# Designing a minibinder for 4a-hydroxytetrahydrobiopterin dehydratase

The target is 4a-hydroxytetrahydrobiopterin dehydratase from Psychroserpens.

Target sequence: MNVMKDENIEKRLLRFPDWEHRNNALYAEFEFDNFKDCFSAMSRIAFECEAQNHHPEWTNVYNVLKISLSTHDADGVTERDFKLAEAIEAIVEVQD

Starting binder: SARRAPPDPPFPALTRADIAEQRAALQGLVDFLARRAGVLPGETPEESQARIGKAVEAEFREERAANGNRVLVMTIRNPWN

A model of the two together, with the target as the first chain:
């Protein structure tokens, strides 16, 4: 179990300006142009979650995707959460 | 490209058929995630589920957005993450 201390989480979040730390999780909300683009991003994210064996709590509302990342076994945020957040950012940023 | 979501986005007016299509697409994603939970080599799907107790929990509900239009909301949780 490699739960990160709050100070280290906040330091790492400086490179993830769209994410915040709250409720023991990394949290972000993304808006796409339409449902199809949001669903396309979710589908790519799902394949990445499978590849990393790490899954978010996520909510879709039409063209909006809300993502909460934490590590259940650590009861908090770990490096795995940041690794997945990095992959999610790469996927979301190429949705043009 | 995606951008940060504004508060109370002005969701479009969706027909009943549009919502059904979105629900079907989202259900497909839920099914994909549920099938891929924790299978060990040599296990049947039933054996894997018994061992891990997997629960990809999905909730669908229809809501009204601030502009009055209906929207489908789906949440996926994975308690063994």
């Amino acid at each position: 179990m490699n739960v990160m201390k709050d100070e280290n989480i906040e330091k790492r979040l400086l490179r993830f300006p769209d994410w915040e730390h709250r409720n023991n999780a990394l949290y972000a909300e993304f808006e796409f142009d339409n449902f199809k683009d949001c669903f396309s991003a979710m589908s790519r994210i799902a394949f990445e979650c499978e590849a990393q064996n790490h899954h978010p709590e996520w909510t879709n509302v039409y063209n909006v995707l809300k993502i909460s990342l934490s590590t259940h076994d650590a009861d908090g945020v770990t490096e795995r959460d940041f690794k997945l957040a990095e992959a999610i950012e790469a996927i979301v940023e190429v949705q043009d | 490209s995606a951008r940060r979501a504004p508060p109370d986005p002005p969701f479009p007016a969706l027909t009943r058929a549009d919502i059904a299509e979105q629900r079907a697409a989202l259900q497909g994603l839920v099914d994909f995630l549920a099938r891929r939970a924790g299978v060990l080599p040599g296990e049947t799907p039933e054996e894997s589920q018994a061992r891990i107790g997997k629960a990809v929990e999905a909730e669908f509900r229809e809501e009204r957005a601030a502009n009055g239009n209906r929207v489908l909301v789906m949440t996926i949780r994975n308690p063994w993450n």

All structures and binding effects described here are computed predictions, not laboratory measurements.

## The N-terminal loop

Q: Binder Ala2 rests against target Phe32 and Val92. Would dropping A2D from the panel mean missing a better binder?

A: No, it is predicted to bind about as well as the starting design, our incumbent. Asp2 finds no lasting partner, and binder Arg3 loses its backbone hydrogen bond to target Glu31, so these contacts may count for little in this design.

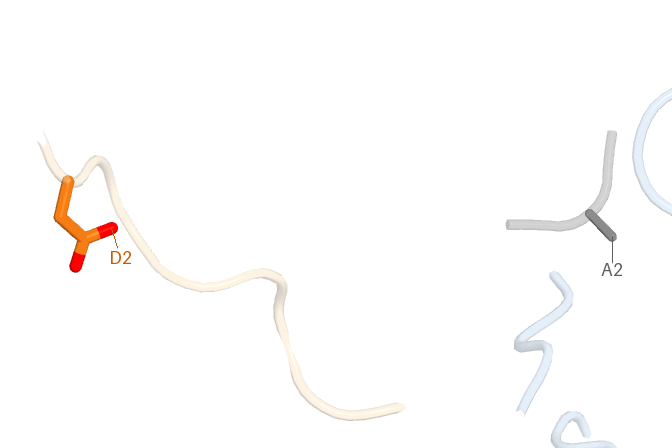
A2D, with the old binder laid onto the new pose, the old side chain gray and the new orange; target residues, blue in close-ups, are too distant to draw here. Throughout, dashed lines are the polar contacts of just the one model drawn; some don't hold up in repeat predictions, and the text doesn't count them.

Q: Binder Arg4 forms a salt bridge with target Asp18. Is R4E likely to reinforce the interaction?

A: No, predicted binding is left as is. Glu4 makes no steady contact and the loop residues just before it lose some, which suggests the bridge is dispensable.

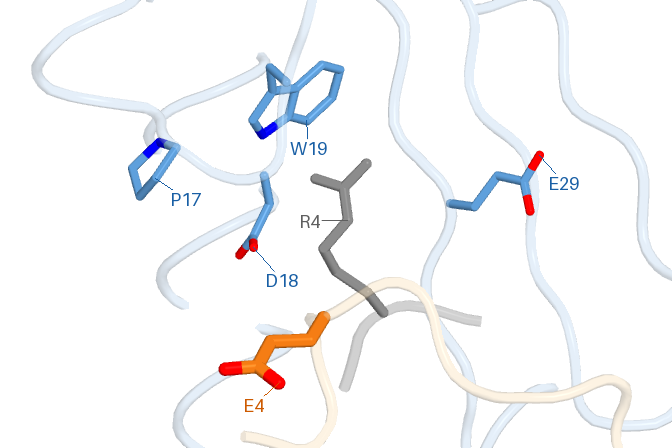
R4E beside target Pro17, Asp18, Trp19 and Glu29.

## The helix, the pairing strand and the flanking loops

Q: Arg36, on the binder's helix, lies against target Glu50. Verdict on R36K?

A: Neutral, by prediction. Lysine keeps both the contact and the positive charge.

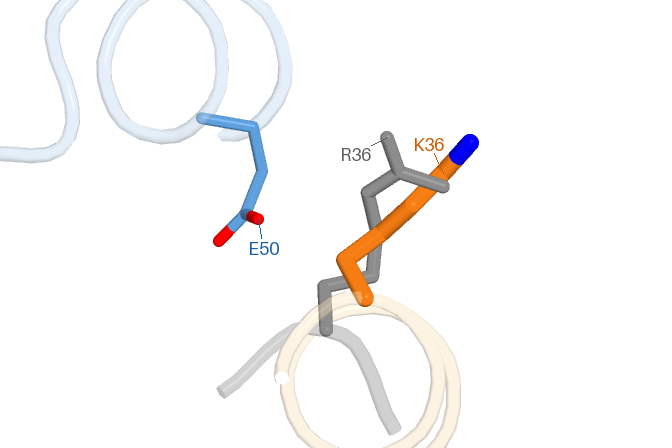
R36K beside target Glu50.

Q: Ile76, on the binder's pairing strand, touches target Trp58 and bonds to it backbone to backbone. Would the I76M candidate bind more weakly than the incumbent, or more strongly?

A: Probably neither; they are predicted to be roughly equal. Methionine, also hydrophobic, preserves both interactions.

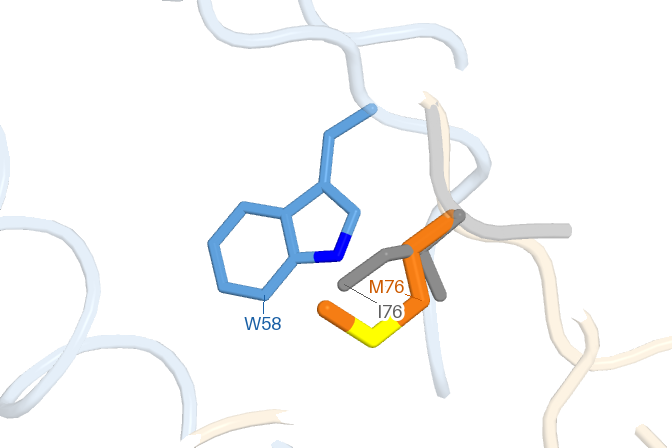
I76M beside target Trp58.

Q: Binder Phe11 sits against target Val61, Tyr62 and Val64, while binder Ile76 pairs with target Trp58. Would skipping F11Y with I76P mean missing a better binder?

A: No, drop it; predicted binding declines. Tyr11 loses target Val64. Pro76 still touches the tryptophan but, lacking an amide hydrogen, gives up the backbone bond. Disrupted strand pairing is a plausible cause, though this candidate isolates neither change.

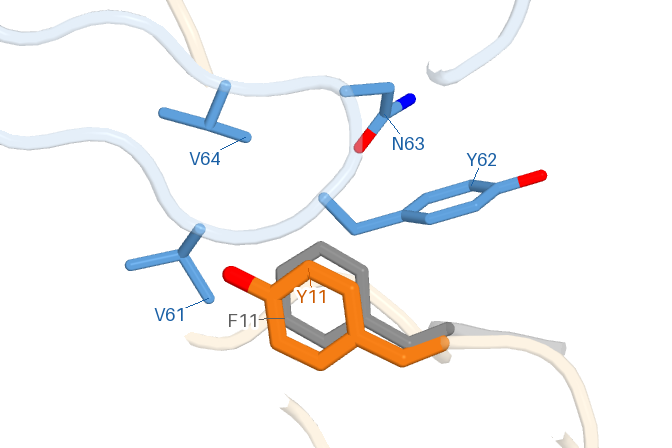
F11Y beside target Val61, Tyr62, Asn63 and Val64.

Q: Val73, on the binder's strand, contacts target Val61. Is V73T likely to reinforce the interaction?

A: No, binding is expected to stay about level. Threonine keeps the contact, probably because it shares valine's branched shape.

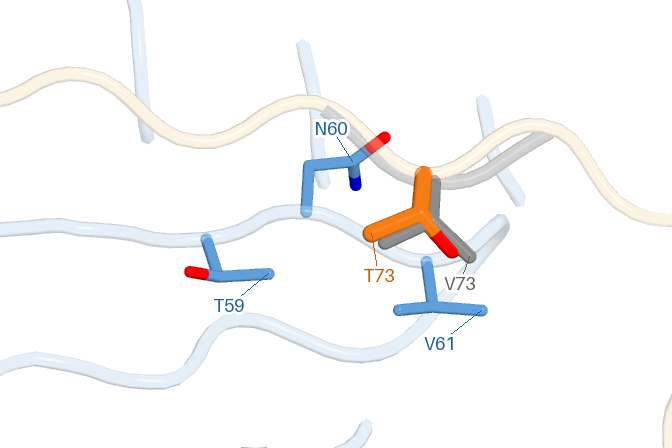
V73T beside target Thr59, Asn60 and Val61.

Q: Verdict on R36E, which reverses the binder's charge where Arg36 meets target Glu50?

A: Neutral in the prediction. Glu36 stays against that glutamate despite their like charges. Since lysine is also tolerated, charge seems unimportant here.

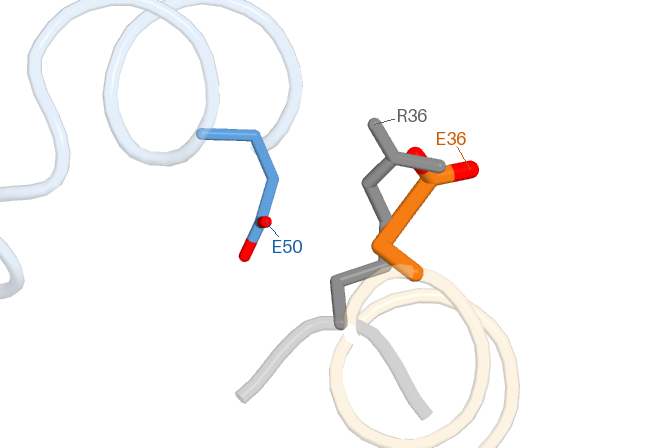
R36E beside target Glu50.

Q: R4A trims away the binder side chain that bridges to target Asp18. Would binding be weaker or stronger?

A: Roughly equal, as modelled. Ala4 only grazes target Asp18 and Glu29, again suggesting that this salt bridge adds little.

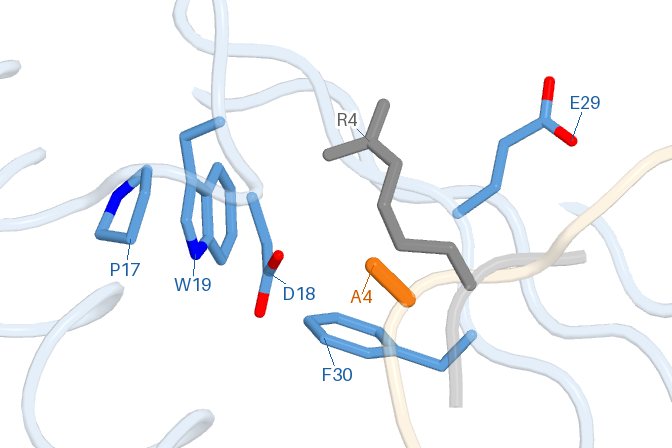
R4A beside target Pro17, Asp18, Trp19, Glu29 and Phe30.

Q: Binder Phe11 covers target Val61, Tyr62 and Val64, and the binder's terminal Asn81 hydrogen-bonds to target His54, His55, Ser70 and His72. Would we miss a better binder by discarding F11Y with N81R?

A: No, predicted binding is about the same. Tyr11 keeps the ring's contacts, while Arg81 merely brushes target His55, Ser70 and His72. The terminal bonds look expendable, and tyrosine's tolerance here points to proline as the problem in F11Y with I76P.

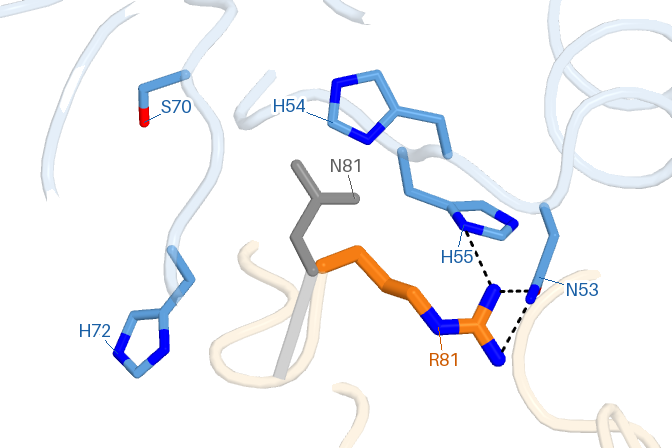
N81R beside target Asn53, His54, His55, Ser70 and His72.

## The target's acidic strand and hydrophobic patches

Q: Pro6, in the binder's N-terminal loop, leans on target Glu31. Is P6R likely to reinforce the interaction?

A: Yes, it is predicted to, and this candidate becomes the incumbent. Arg6 forms a salt bridge with that glutamate and also hydrogen-bonds to it through its own backbone. Proline offers neither a charge nor an amide hydrogen, so both may contribute. The binder's tip also shifts: Ser1 meets target Glu93 and Gln95, and Ala2 gains a backbone bond with target Val92.

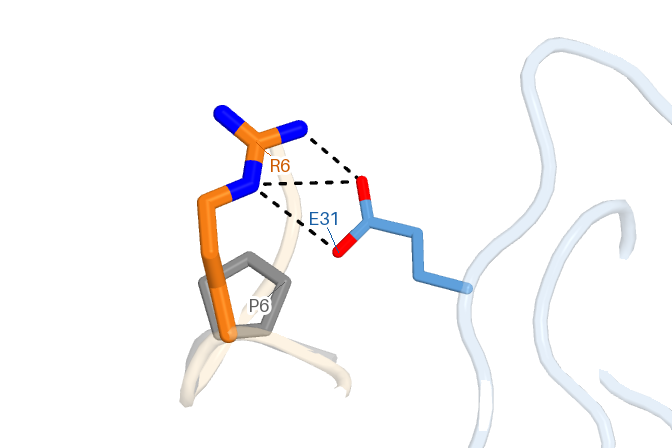
P6R beside target Glu31.

Q: Binder Val73 and Ile76 contact target Val61 and Trp58, respectively. Verdict on V73Y with I76Y?

A: Strongly detrimental to predicted binding. Both tyrosines keep those partners and the strand's backbone bond survives, although the binder's tip loses its new contacts. The local contacts do not explain so large a drop; crowding by either ring is one possibility.

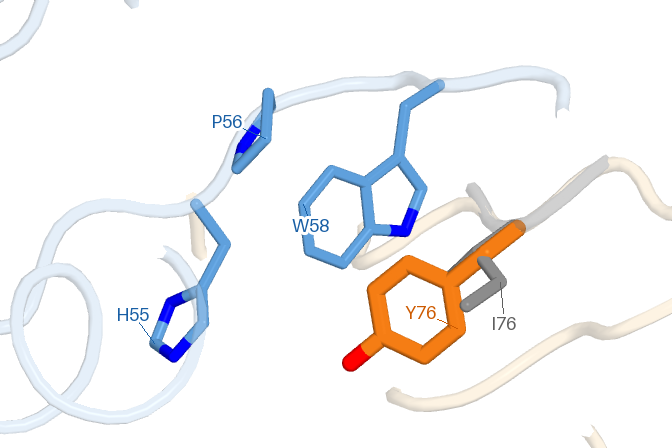
I76Y beside target His55, Pro56 and Trp58.

Q: Binder Arg6 bridges to target Glu31, which binder Pro9 also touches. Would R6L with P9H bind more weakly than the incumbent, or more strongly?

A: More weakly, the prediction says. His9 keeps its contact, but Leu6 holds nothing steadily and the tip's new contacts go. Losing arginine's charge pairing is the likely cause, though P9H may share the blame.

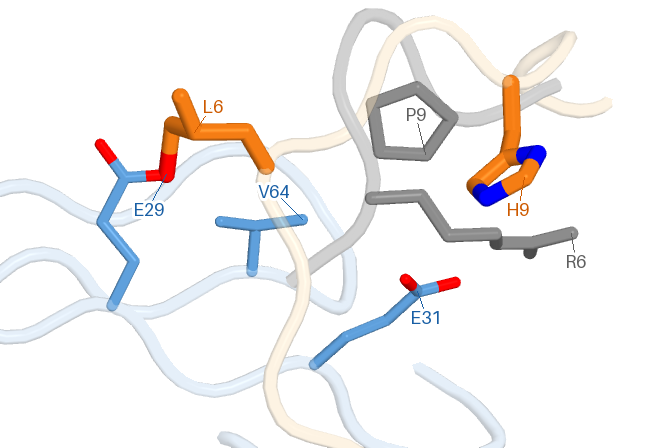
P9H and R6L beside target Glu29, Glu31 and Val64.

Q: Binder Ala5 touches target Glu29 and bonds to its backbone; Phe32 on the binder's helix meets target Ala46, Phe47 and Glu50. Would leaving out A5H with F32M cost us a better binder?

A: No, leave it out; computed binding declines. His5 hydrogen-bonds to target Glu29 but loses the backbone pairing, and Met32 retains only target Phe47. Either loss could account for the result.

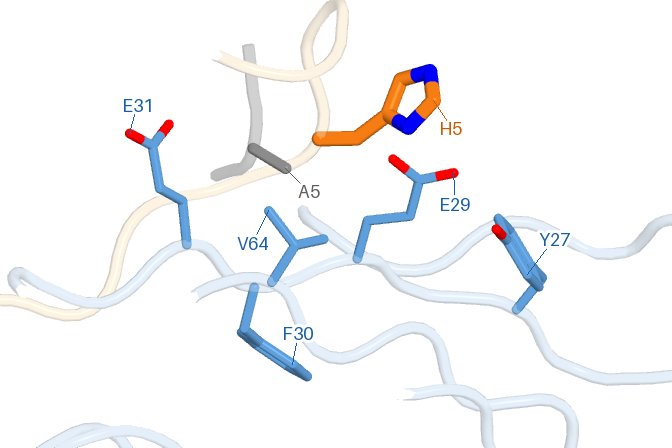
A5H beside target Tyr27, Glu29, Phe30, Glu31 and Val64.

Q: In the incumbent, Arg3 forms salt bridges with target Glu31 and Asp33, and Arg6 with target Glu31. Is R3G with R6S likely to reinforce the interaction?

A: No, it is predicted to undermine it. Neither new residue stays in contact. The loop probably needs positive charge facing this acidic stretch, though the two changes cannot be separated.

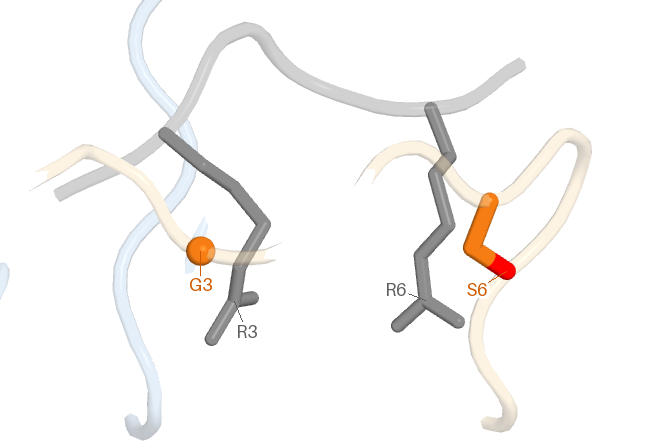
R3G and R6S, with the old binder laid onto the new pose and no target residue near enough to draw.

Q: Verdict on A5G, which removes the methyl group where binder Ala5 lies along target Glu29?

A: Detrimental, as modelled. Gly5 keeps the backbone bond but loses the packing, and the binder's tip rearranges. Glycine's flexibility may also make the loop harder to hold in place.

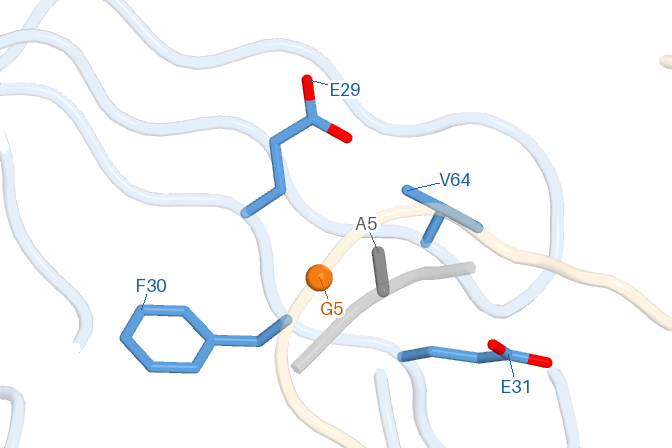
A5G beside target Glu29, Phe30, Glu31 and Val64.

## The helix face and the interface edges

Q: Leu26, on the binder's helix, nestles among target Phe35, Phe39, Met42 and Asn60; Asn78, just past the binder's strand, hydrogen-bonds to target His55. Would L26N with N78F bind more weakly or more strongly?

A: More strongly, by prediction, so both changes join P6R in the incumbent. Asn26 keeps target Phe35, gives up Phe39 and Met42, and hydrogen-bonds to Asn60. Phe78 loses the hydrogen bond but lies against target His55 and Pro56. The gain could come from the new polar pairing, the ring's broader packing, or both.

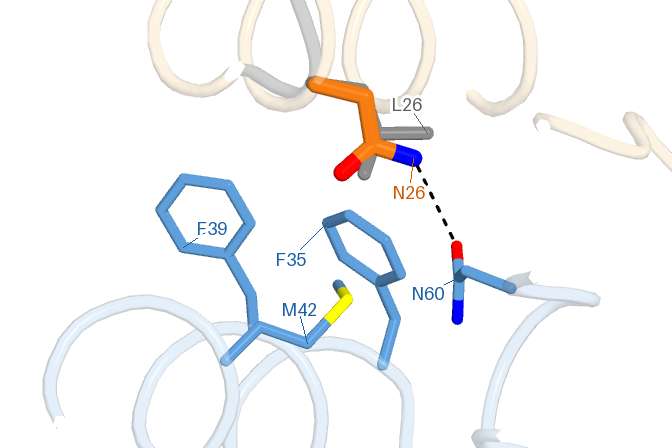
L26N beside target Phe35, Phe39, Met42 and Asn60.

Q: Ala25, on the binder's helix, touches target Phe35 and Phe39, and binder Phe78 covers target His55 and Pro56. Would dropping A25P with F78M mean missing a better binder?

A: No, drop it; predicted binding falls sharply. No reliable bound arrangement emerges, so there are no contacts to interpret. Proline may distort the helix, but a cost from losing the phenylalanine cannot be excluded.

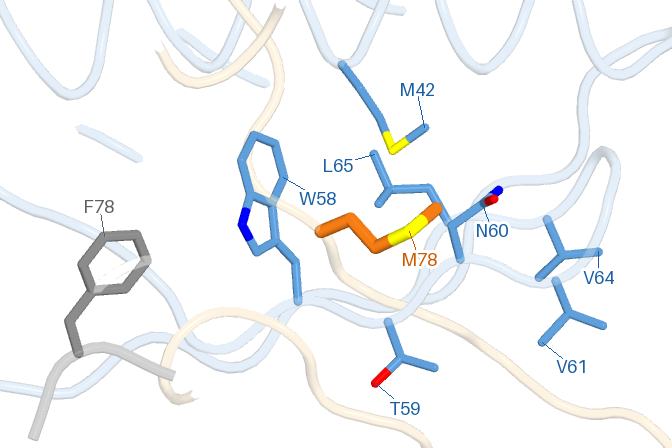
F78M, with the candidate laid onto the earlier design's pose and target Met42, Trp58, Thr59, Asn60 and Val61 among the residues drawn.

Q: Binder Ala2 touches target Phe32 and shares a backbone bond with target Val92. Is A2L likely to reinforce the interaction?

A: No, it is expected to weaken it. Leu2 reaches target Phe30, Phe32, Val92 and Asp96, but binder Ala5 and Arg6 lose their backbone bonds to target Glu29 and Glu31. The larger side chain may gain its packing by pulling the loop out of alignment.

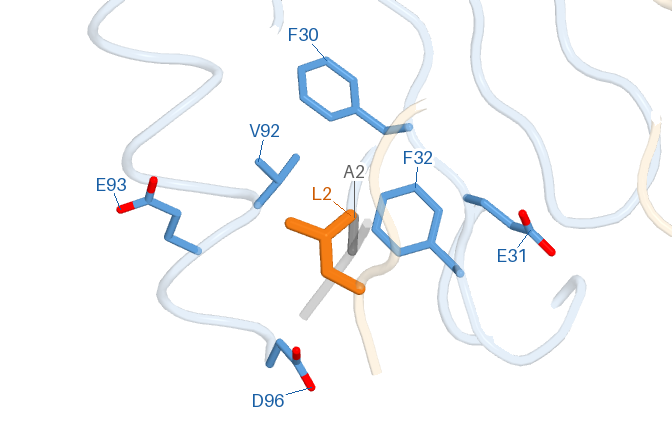
A2L beside target Phe30, Glu31, Phe32, Val92, Glu93 and Asp96.

Q: Thr75, on the binder's strand, touches target Glu57 and hydrogen-bonds to target Thr59. Verdict on T75H?

A: Predicted neutral, so the incumbent stays. His75 bonds to the glutamate instead, apparently an even trade.

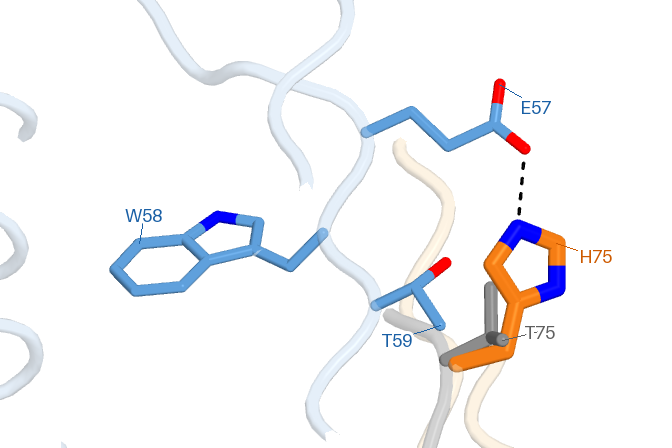
T75H beside target Glu57, Trp58 and Thr59.

## The whole interface

The best design carries P6R, L26N and N78F. It is predicted to bind far better than the start, with a confidently modelled interface.

Final binder: SARRARPDPPFPALTRADIAEQRAANQGLVDFLARRAGVLPGETPEESQARIGKAVEAEFREERAANGNRVLVMTIRFPWN

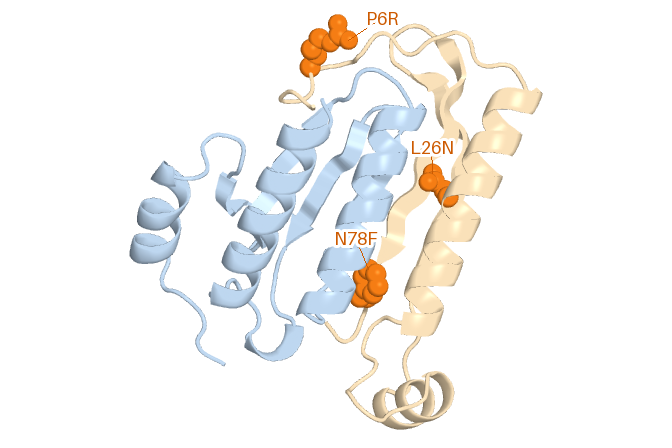
The final complex, with the target pale blue, the binder pale orange and the side chains changed by P6R, L26N and N78F as orange spheres.

The predictions favor an N-terminal loop that follows the target's acidic strand. The clearest preference is arginine at binder position 6, facing target Glu31. Binder Arg3 engages the same patch, though it is never changed alone. Alanine does better than glycine at position 5 and better than leucine at position 2, so extra contacts are no guarantee of a gain.

They also favor an intact binder helix, with Ala25, Leu29 and Phe32 covering the target's hydrophobic face from Phe35 to Phe47, and a strand whose backbone pairs with target Trp58 and Asn60. Moderate side chains suit that strand: valine or threonine at 73, isoleucine or methionine at 76. A polar Asn26 and an aromatic Phe78 on the binder are supported as a pair.

Binder positions 4, 36, 75 and 81 appear tolerant of the changes tried. Proline in the helix or pairing strand, tyrosines at both 73 and 76, and removal of the arginines facing target Glu31 are best avoided, although each of these warnings comes from candidates with paired changes.